Scientist: The target is the bacterial transcriptional regulator MraZ: MFRGTFKHTIDGKGRLSIPSKYRELLETRYELPLYVTLQEDHLIVFPADEWRVFEAKFNEVSVFDNKLRMLQRHFYSMAHDVTVDKAGRILLPQTLREQSGLDKNVLICGMVNTFEIWDPERYEKSYDSFVKNSGESFAAAREYGI
The starting antibody Fv is: VH: QVQLQESGPGLVKPSETLSLTCTVSGGSVDEEFLQLGWIRQPPGKGLEWIGSIFNGETIYYNPSLKSRVTISVDTSKNQFSLKMNSMTAADTAVYYCARSAPASSILELLLLFGSFAYWGQGTLVTVSS VL: QSALTQPPSVSGAPGQRVAISCTGSSANIGESKDVHWYQQLPRTAPKLLIYGNNNRPSGVPDRFSGSQSGTSASLVITGLQPEDEADYFCQSFDSSLISLVFGTGTKVTVL

Backbone model:
């Protein structure tokens, strides 16, 4: 499963190397291609099998609630399938890099069955904001494990 | 801490309307993607979902009860309510109000969908002449 | 009639493993449909025990685990303890009914 945090770089053409541990998992435990989408200020990367399950779950609940359907449309409008090349890299579309604020230096963060791609400064601000405002947030999450 | 408390009559005559109110403290009733629900349990029996308000706007009901149930929210009092018409002895049960946990991501929202993390203590409603 | 069926009771000695099945249909259990589990101690409100098939809220011991395969789900309790004696309910969303549905319930007895 995808774990840990890795410092990587995006090259001048927008290509990003997948951590070698993640490439091994993608070859043995998950299906390709990858699907990349935007959640606010970072990218989420799904293996194809995980994307299919995610889509099916979203479709089940969005049918009867208009706000969930609008969220679904937005999430899908940002989604791109990407392939992993022979050198273990993916090409991140320029629009996704711009909207997520990604430049040369990135953090790749494992999230068990997905991984995320962050601008390092935004990642630090997100963590710092969470810590500073964590009294109520931690209490709610600790109570229910979320 | 989010806490829920049911209030209303403990005794209802046959054919009358049950009216229960759930007061929420330590959290809001109008949060985005929030599930607020009513569940009942006849003595010695299982749990039966009555209905829910999702996202403050989408109300859905157990199909077997839909014709006689109304669920509503009053954001100014931070409450939501249950009305159930035409009560019979078969409606004698403990009535619970319940609330979903907050989600920190879309993935978590989908995993939590339909679950109830916060429950009131329950109130016994007896239908008897 | 409930759309989710559970055995009425299961039992085990302290330290043993018990499993509780929850049988449904493609409308309420499956790859795209998550199952939640609740523990109800005597004369108390239900407590969310497992959500999204196999996620434990904080404070739930790791001896509780969930799984889903096909149109069935299972709650497993390993290292059974006297305080685990309770009623257990599965719950999901049924897309054909547009309804939240609870299972029939299983009483766990610790011998």
């Amino acid at each position: 499963m995808f774990r840990g945090t890795f410092k990587h770089t995006i090259d001048g053409k927008g290509r990003l190397s997948i951590p070698s541990k993640y490439r091994e998992l993608l070859e043995t435990r998950y299906e390709l291609p990858l699907y990349v989408t935007l959640q606010e200020d970072h990218l989420i990367v799904f293996p194809a099998d995980e994307w299919r399950v995610f889509e099916a779950k979203f479709n089940e609940v969005s049918v009867f609630d208009n706000k969930l359907r609008m969220l679904q449309r937005h999430f899908y409008s940002m989604a791109h399938d990407v392939t992993v090349d022979k050198a273990g890299r993916i090409l991140l579309p320029q629009t996704l890099r711009e909207q997520s604020g990604l430049d040369k230096n990135v953090l790749i963060c494992g999230m068990v069955n997905t991984f995320e791609i962050w601008d390092p400064e935004r990642y630090e601000k997100s963590y710092d904001s969470f810590v500073k405002n964590s009294g109520e947030s931690f209490a709610a999450a600790r109570e229910y494990g979320i | 801490q989010v806490q829920l408390q049911e209030s209303g009559p403990g005794l209802v005559k046959p054919s009358e309307t049950l009216s229960l109110t759930c007061t929420v403290s330590g959290g809001s009733v109008d949060e985005e993607f929030l599930q607020l629900g009513w569940i009942r349990q006849p003595p010695g029996k299982g749990l039966e979902w009555i209905g829910s308000i999702f996202n403050g706007e989408t109300i859905y009901y157990n199909p077997s009860l839909k014709s006689r149930v109304t669920i509503s929210v009053d954001t100014s009092k931070n409450q939501f309510s249950l009305k159930m018409n035409s009560m019979t002895a078969a409606d004698t049960a403990v009535y619970y109000c319940a609330r979903s946990a907050p989600a920190s991501s879309i993935l978590e929202l989908l995993l939590l969908f339909g679950s109830f993390a916060y429950w009131g203590q329950g109130t016994l409603v007896t239908v008897s002449s | 009639q409930s759309a989710l069926t559970q055995p009425p009771s299961v039992s085990g000695a302290p330290g043993q493993r018990v499993a509780i099945s929850c049988t449904g249909s493609s409308a309420n259990i499956g790859e795209s449909k998550d199952v939640h589990w609740y523990q109800q101690l005597p004369r108390t409100a239900p407590k969310l025990l497992i959500y999204g098939n196999n996620n434990r809220p904080s404070g739930v011991p790791d001896r509780f685990s969930g799984s889903q395969s096909g149109t069935s789900a299972s709650l497993v309790i390993t290292g059974l303890q006297p305080e685990d004696e309770a009623d257990y309910f599965c719950q999901s969303f049924d897309s054909s009914l547009i309804s939240l549905v609870f299972g029939t319930g299983t009483k766990v007895t610790v011998l």

Colleague: Every structure and every effect on binding here is a computed prediction, not a measurement.

Scientist: Take H:T58->N/H:F113->M/H:Y118->F, numbering sequentially along the heavy (H:) and light (L:) chains and leaving target residues unprefixed. H:T58 touches F64 and hydrogen-bonds to D65, H:F113 lies against V61 and F64, and H:Y118 meets Y144. Is this mutant expected to keep, gain or lose binding?

Colleague: It is likely to lose a great deal, so the starting design remains our baseline. No reliable bound arrangement emerges, which leaves no new contacts to inspect and no way to single out one mutation.

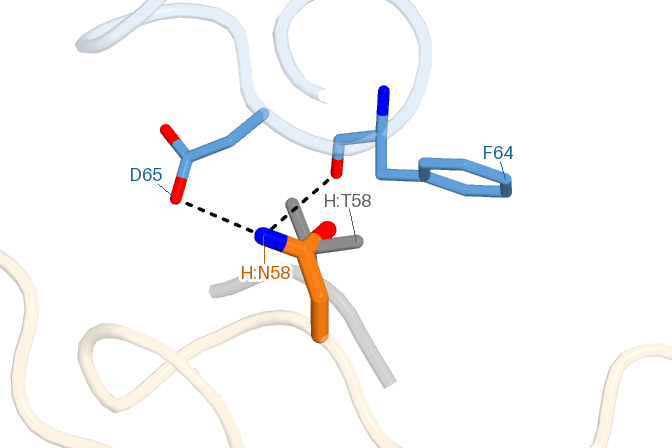
H:T58->N beside F64 and D65, with the old side chain gray, the new one orange and target residues blue. Only one of the repeated predictions is pictured each time, with dashes for its possible hydrogen bonds; the discussion ignores those that don't recur across predictions.

Scientist: H:L111 only grazes K57. Does H:L111->D impair binding?

Colleague: No, predicted binding is about the same, and the baseline stays. The aspartate forms a salt bridge with K57 and the antibody shifts. The cost of stripping water from both charges may offset their attraction.

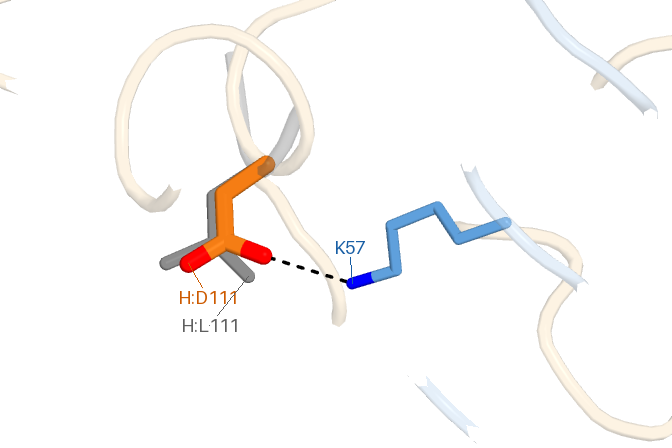
H:L111->D with the target's K57.

Scientist: H:F54, in CDR-H2, rests on D65 and L68. Should I expect H:F54->Y to leave binding intact or change it?

Colleague: Expect a change for the worse. The tyrosine lies against F64 instead, and although H:L109 gains contact with L68, L:Y51 loses I146. Perhaps the longer, more polar side chain fits poorly beside D65 and L68.

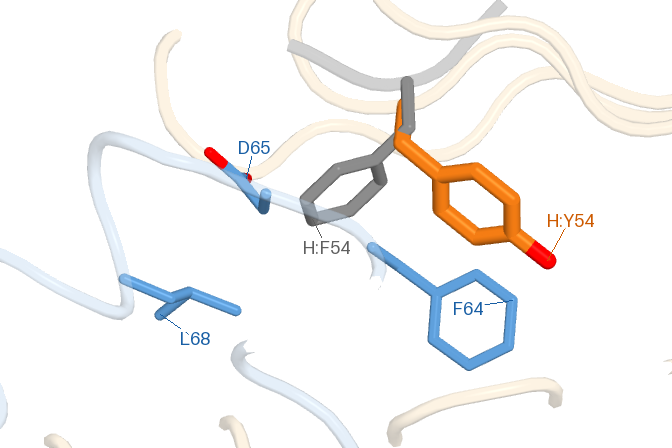
H:F54->Y near F64, D65 and L68.

Scientist: What is the forecast for H:L112->M/L:E31->V/L:F93->L? The original residues touch I146, V53 and F64, respectively.

Colleague: A likely gain in binding, making this the new baseline. L:L93 still meets F64, while H:M112 and L:V31 have no lasting contact. The antibody repositions: H:E32 pairs with K67, H:F113 reaches L68, and H:F54 trades D65 and L68 for F64, which H:T58 leaves. A smaller neighbor for F64 might permit this, but the three effects cannot be separated.

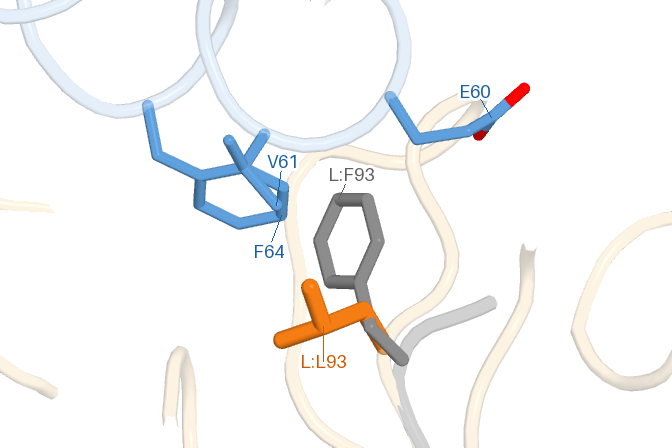
L:F93->L near E60, V61 and F64.

Scientist: Now H:E32 has that salt bridge, H:Y60 touches F64 and hydrogen-bonds to the V63 backbone, H:L111 skims K57, and H:F113 covers V61, F64 and L68. Is H:E32->T/H:Y60->S/H:L111->F/H:F113->Y harmful?

Colleague: No, modelled binding is essentially unchanged, and we keep the baseline. H:T32 and H:S60 disengage, but H:F111 leans on K57 and H:Y113 retains all three hydrophobic partners. Gains and losses may cancel, and tyrosine seems an acceptable ring at H:113.

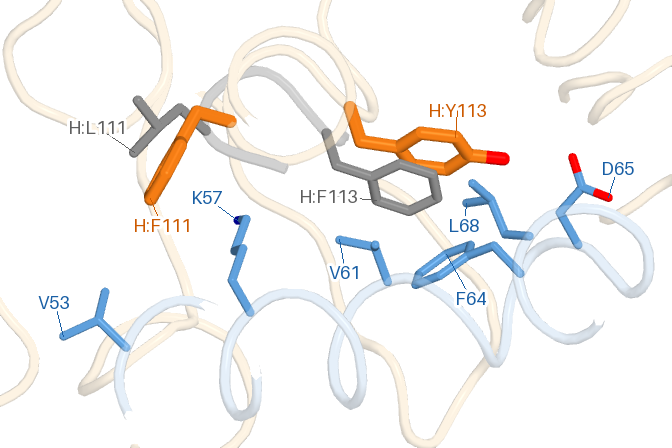
H:F113->Y/H:L111->F amid V53, K57, V61, F64, D65 and L68.

Scientist: Would H:E32->Q/H:L109->E/H:L110->I/H:F113->L alter binding? H:E32 and H:F113 sit as before, H:L109 brushes L68, and H:L110 nestles against F54, K57 and F58.

Colleague: Yes, for the worse in the prediction. H:I110 adds V61, but H:L113 keeps only V61, H:Q32 gives up the salt bridge, and H:E109 lands near the similarly charged D65. Repulsion and thinner hydrophobic cover are both plausible causes.

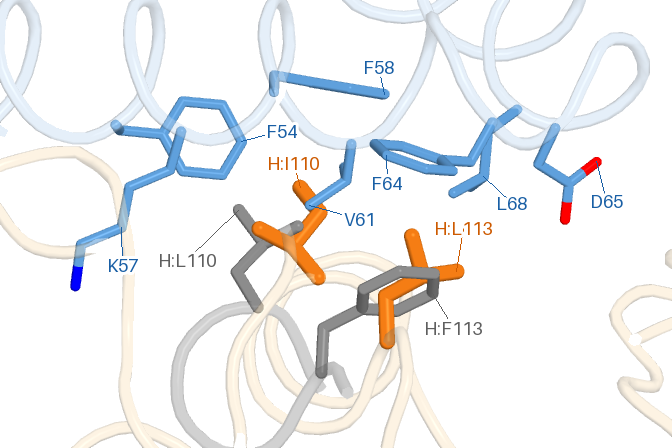
H:L110->I/H:F113->L among F54, K57, F58, V61, F64, D65 and L68.

Scientist: L:S32, in CDR-L1, contacts A56 and K57. Is L:S32->G expected to keep, gain or lose binding?

Colleague: It is likely to keep it, without displacing the baseline. Glycine sits only lightly against A56, K57 and E60, suggesting that the serine side chain contributes little.

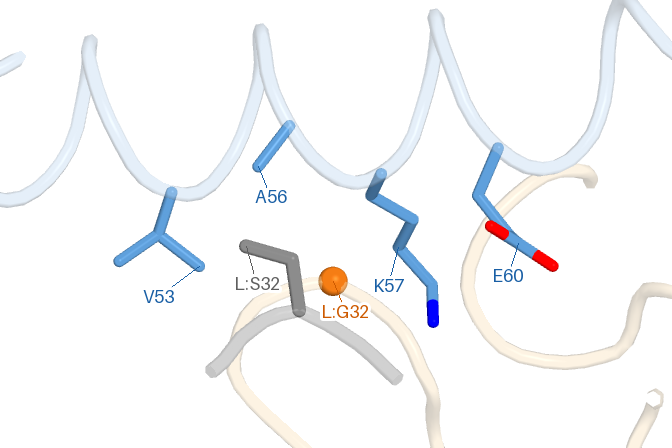
L:S32->G beside V53, A56, K57 and E60.

Scientist: H:E31 has no persistent contact with the target. Does H:E31->D weaken binding?

Colleague: No, computed binding is much the same, so again the baseline stands. The aspartate finds no partner either. The antibody shifts and the bridge from H:E32 to K67 disappears, which suggests that bridge is dispensable.

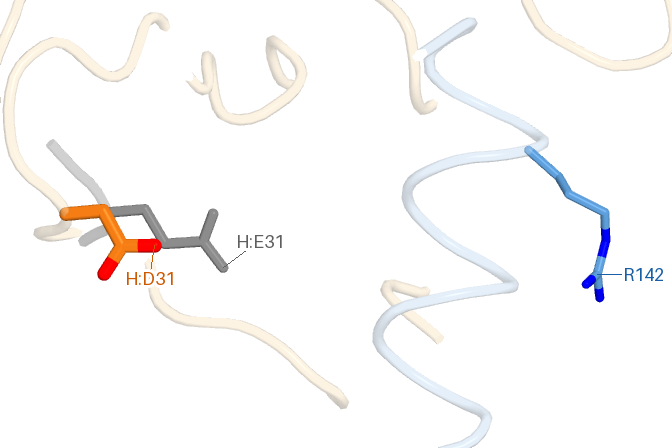
H:E31->D with the target's R142.

Scientist: In this baseline H:F54 lies against F64. Should I expect H:F54->I to change anything?

Colleague: Yes, predicted binding improves, and this becomes the baseline. Isoleucine settles against D65 and L68. As the antibody adjusts, H:T58 hydrogen-bonds to D65 and H:E57 replaces H:E32 as the partner of K67. A compact branched side chain seems to seat CDR-H2 better than either aromatic ring does.

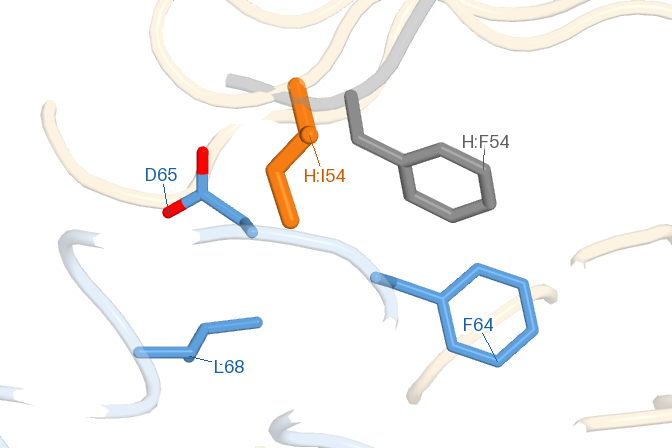
H:F54->I near F64, D65 and L68.

Scientist: H:F33 spans K67, L68 and L71. H:N55 hydrogen-bonds to D65 and touches K67, and H:L110 meets F54, K57, F58 and V61. How should H:F33->H/H:N55->Q/H:L110->F fare?

Colleague: It is likely to lose binding. H:H33 hydrogen-bonds to D65 but retains only L68 of its old partners, while H:Q55 and H:T58 both lose their bonds to D65. H:F110 keeps the same neighbors. The disturbance around D65 and L71 may be responsible, though crowding by the new ring is also possible.

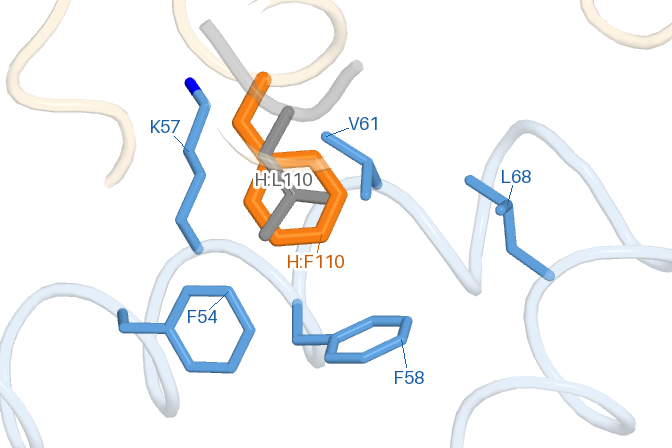
H:L110->F against F54, K57, F58, V61 and L68.

Scientist: Does H:Y60->S/H:L110->F/L:S99->T impair binding? H:Y60 rests on F64, L:S99 just reaches it, and H:L110 has the same four partners.

Colleague: Yes, the prediction is weaker binding. H:S60 loses F64, while the other two positions keep their contacts. Serine at H:60 appears in an earlier neutral mutant, whereas both mutants with H:F110 fall back. That casts suspicion on the ring, although the contacts show no reason for it.

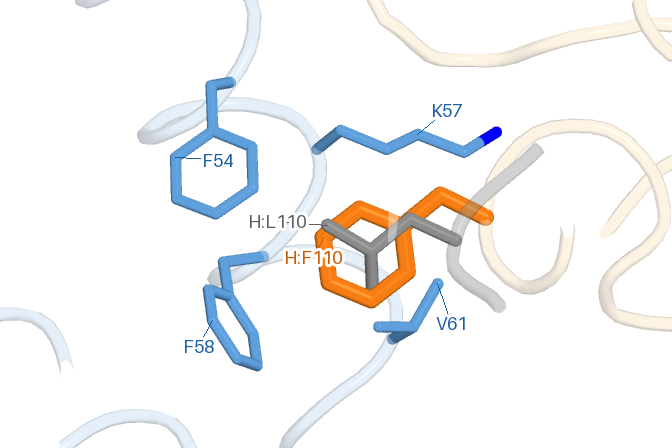
H:L110->F with F54, K57, F58 and V61.

Scientist: Consider H:S105->Q/H:F113->M/L:S95->N/L:I98->Y. H:S105 grazes Q39, H:F113 covers V61, F64 and L68, L:S95 hydrogen-bonds to E60, and L:I98 touches F64. Is binding left intact?

Colleague: No, it is predicted to be much worse. H:Q105 makes only glancing contacts, L:N95 bonds to the E60 backbone, and L:Y98 adds V63. H:M113 holds only V61, and H:T58 loses D65. As with leucine earlier, removing the ring at H:113 uncovers F64 and L68, which probably contributes.

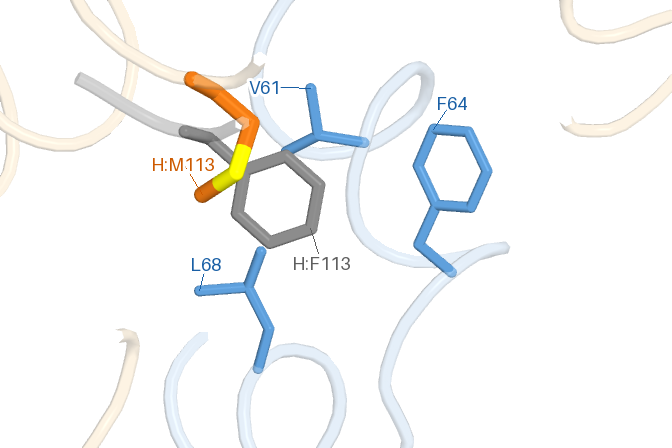
H:F113->M near V61, F64 and L68.

Scientist: What about H:I54->F/L:S58->F/L:S95->T/L:I98->V? H:I54 meets D65 and L68, L:S58 has no regular partner, and L:S95 and L:I98 engage E60 and F64, respectively.

Colleague: A loss of binding is likely. H:F54 returns to F64 and H:T58 lets go of D65, consistent with the earlier preference for isoleucine. L:T95 also loses the hydrogen bond to E60. L:V98 adds V63 and L:F58 skims S137, F138 and A141, apparently too little to compensate.

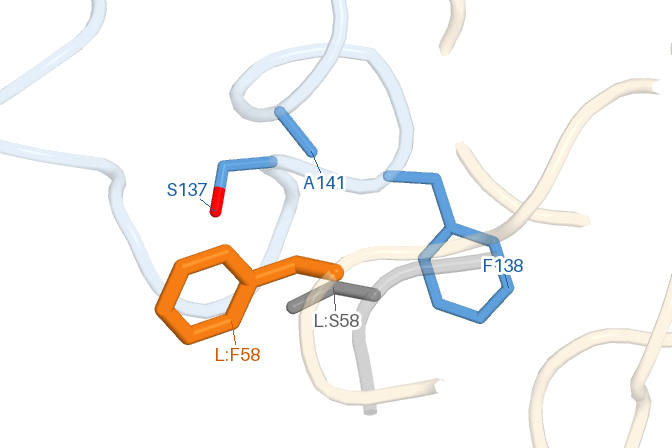
L:S58->F near S137, F138 and A141.

Scientist: H:N55 and H:T58 both hydrogen-bond to D65, L:D34 forms a salt bridge with K57, and L:L93 touches F64. Does H:N55->D/H:T58->S/L:D34->N/L:L93->R hurt binding?

Colleague: Yes, modelled binding is impaired. H:S58 preserves its bond, and L:R93 pairs with E60 while still touching F64. However, H:D55 puts a negative charge beside D65, and L:N34 reduces the K57 salt bridge to a hydrogen bond. Those two changes in charge are the likeliest liabilities.

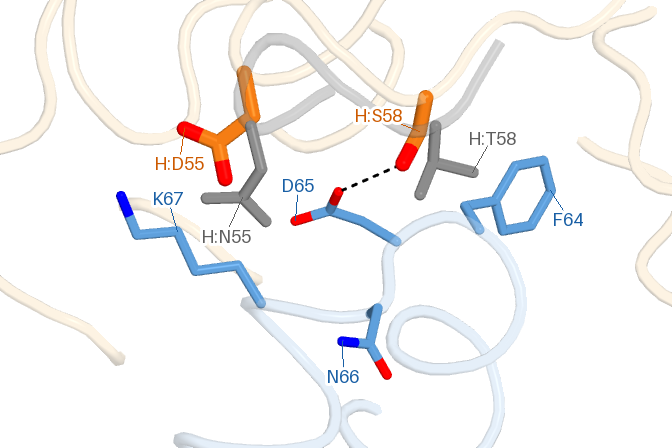
H:T58->S/H:N55->D beside F64, D65, N66 and K67.

Scientist: H:I106, in CDR-H3, sits among Q39, F54, F58, L71 and F75. L:L93 touches F64, L:D94 brushes it, and L:S95 bonds to E60. What should I expect from H:I106->R/L:L93->I/L:D94->F/L:S95->N?

Colleague: A large predicted change for the worse. The light-chain positions keep their partners, but H:R106 retains only L71 and F75. Placing a long, charged side chain in this mostly hydrophobic pocket is probably costly, though it is not tested alone.

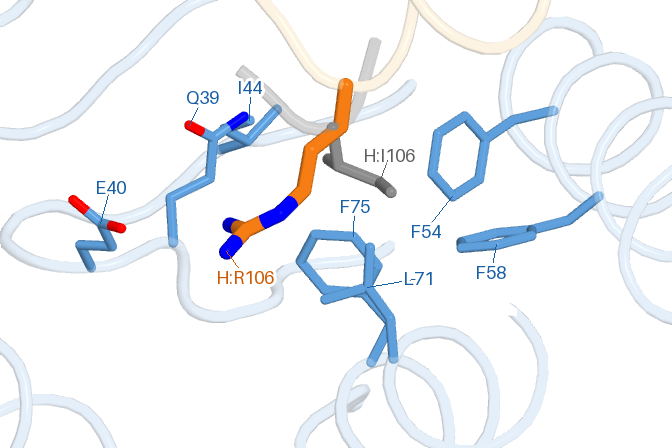
H:I106->R amid Q39, E40, I44, F54, F58, L71 and F75.

Scientist: Is H:L109->F/H:L110->E/L:S99->M expected to keep, gain or lose binding? H:L109 lightly touches L68 and L71, H:L110 lies against F54, K57, F58 and V61, and L:S99 grazes F64.

Colleague: It is likely to lose heavily, and no dependable complex is predicted. I suspect the glutamate, which would bring a charge among two phenylalanines and a valine, but there are no contacts to confirm that.

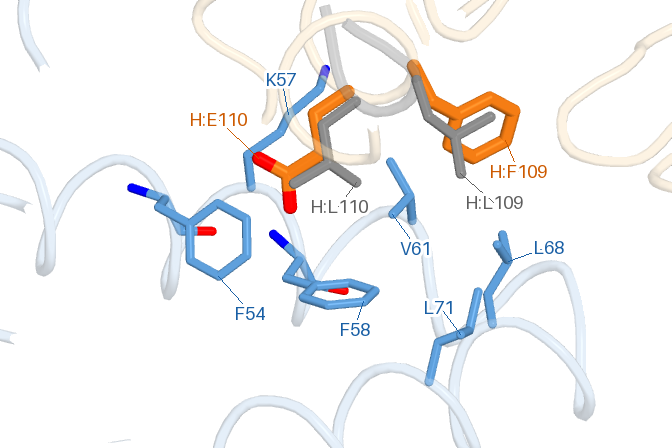
H:L110->E/H:L109->F with F54, K57, F58, V61, L68 and L71.

Scientist: H:T58 bonds to D65, H:Y60 rests on F64, and H:L111 now has no stable contact. L:S32 touches A56 and K57 and bonds to the V53 backbone. Does H:T58->S/H:Y60->N/H:L111->D/L:S32->G impair binding?

Colleague: No, it improves predicted binding and becomes the baseline. H:S58 keeps D65, H:N60 hydrogen-bonds to the F64 backbone, H:D111 pairs with K57, and L:G32 makes only light contact. The last two mutations are each neutral alone on earlier baselines, so the benefit may come from the new backbone bond or from the combination.

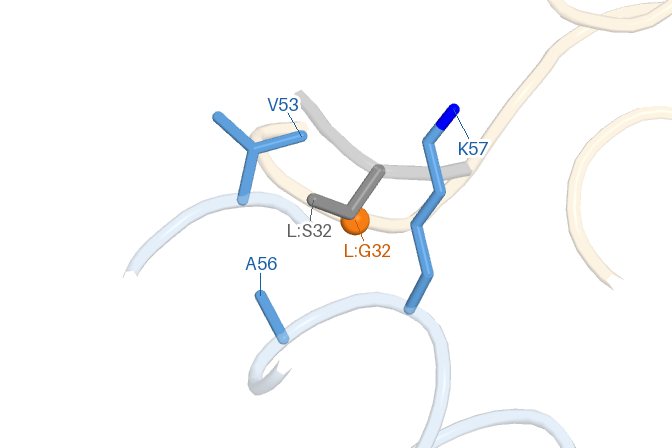
L:S32->G beside V53, A56 and K57.

Scientist: Which design is best overall?

Colleague: That one, which is predicted to bind far better than the start. It carries H:F54->I/H:T58->S/H:Y60->N/H:L111->D/H:L112->M/L:E31->V/L:S32->G/L:F93->L: VH: QVQLQESGPGLVKPSETLSLTCTVSGGSVDEEFLQLGWIRQPPGKGLEWIGSIINGESINYNPSLKSRVTISVDTSKNQFSLKMNSMTAADTAVYYCARSAPASSILELLDMFGSFAYWGQGTLVTVSS VL: QSALTQPPSVSGAPGQRVAISCTGSSANIGVGKDVHWYQQLPRTAPKLLIYGNNNRPSGVPDRFSGSQSGTSASLVITGLQPEDEADYFCQSLDSSLISLVFGTGTKVTVL

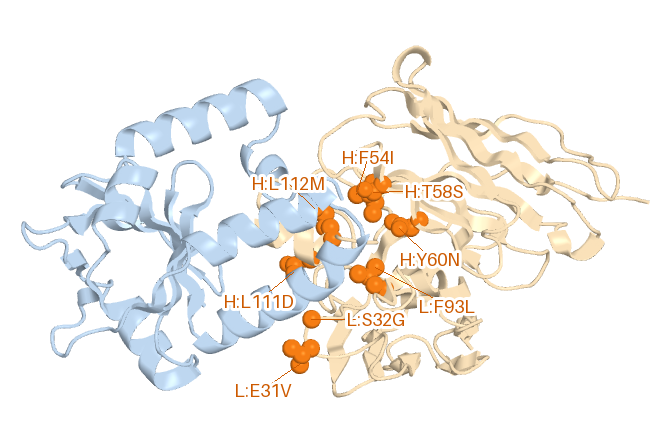
The final complex, with the target pale blue, the binder pale orange and side chains that differ from the start as orange spheres.

Scientist: So what does MraZ want from a binder?

Colleague: The predictions favor hydrophobic side chains on its helical face. H:I106, H:L107 and H:L110 cover the patch around F54, F58 and F75, and H:F33 covers L68 and L71. An aromatic ring at H:113 spans V61, F64 and L68, with L:L93 and L:I98 also flanking F64. At H:54, isoleucine is preferred to phenylalanine or tyrosine, the clearest lesson from single mutations.

Around that core they favor matched polar partners: neutral hydrogen-bond donors at H:55 and H:58 for D65, asparagine at H:60 for the F64 backbone, acids at L:34 and H:111 for K57 and at H:57 for K67, and L:K33 and L:S95 for E60.

They disfavor charges at H:106 or H:110, acids near D65, a ring at H:110 and loss of the ring at H:113, although these warnings all come from combined mutations. An extra salt bridge alone need not improve predicted binding.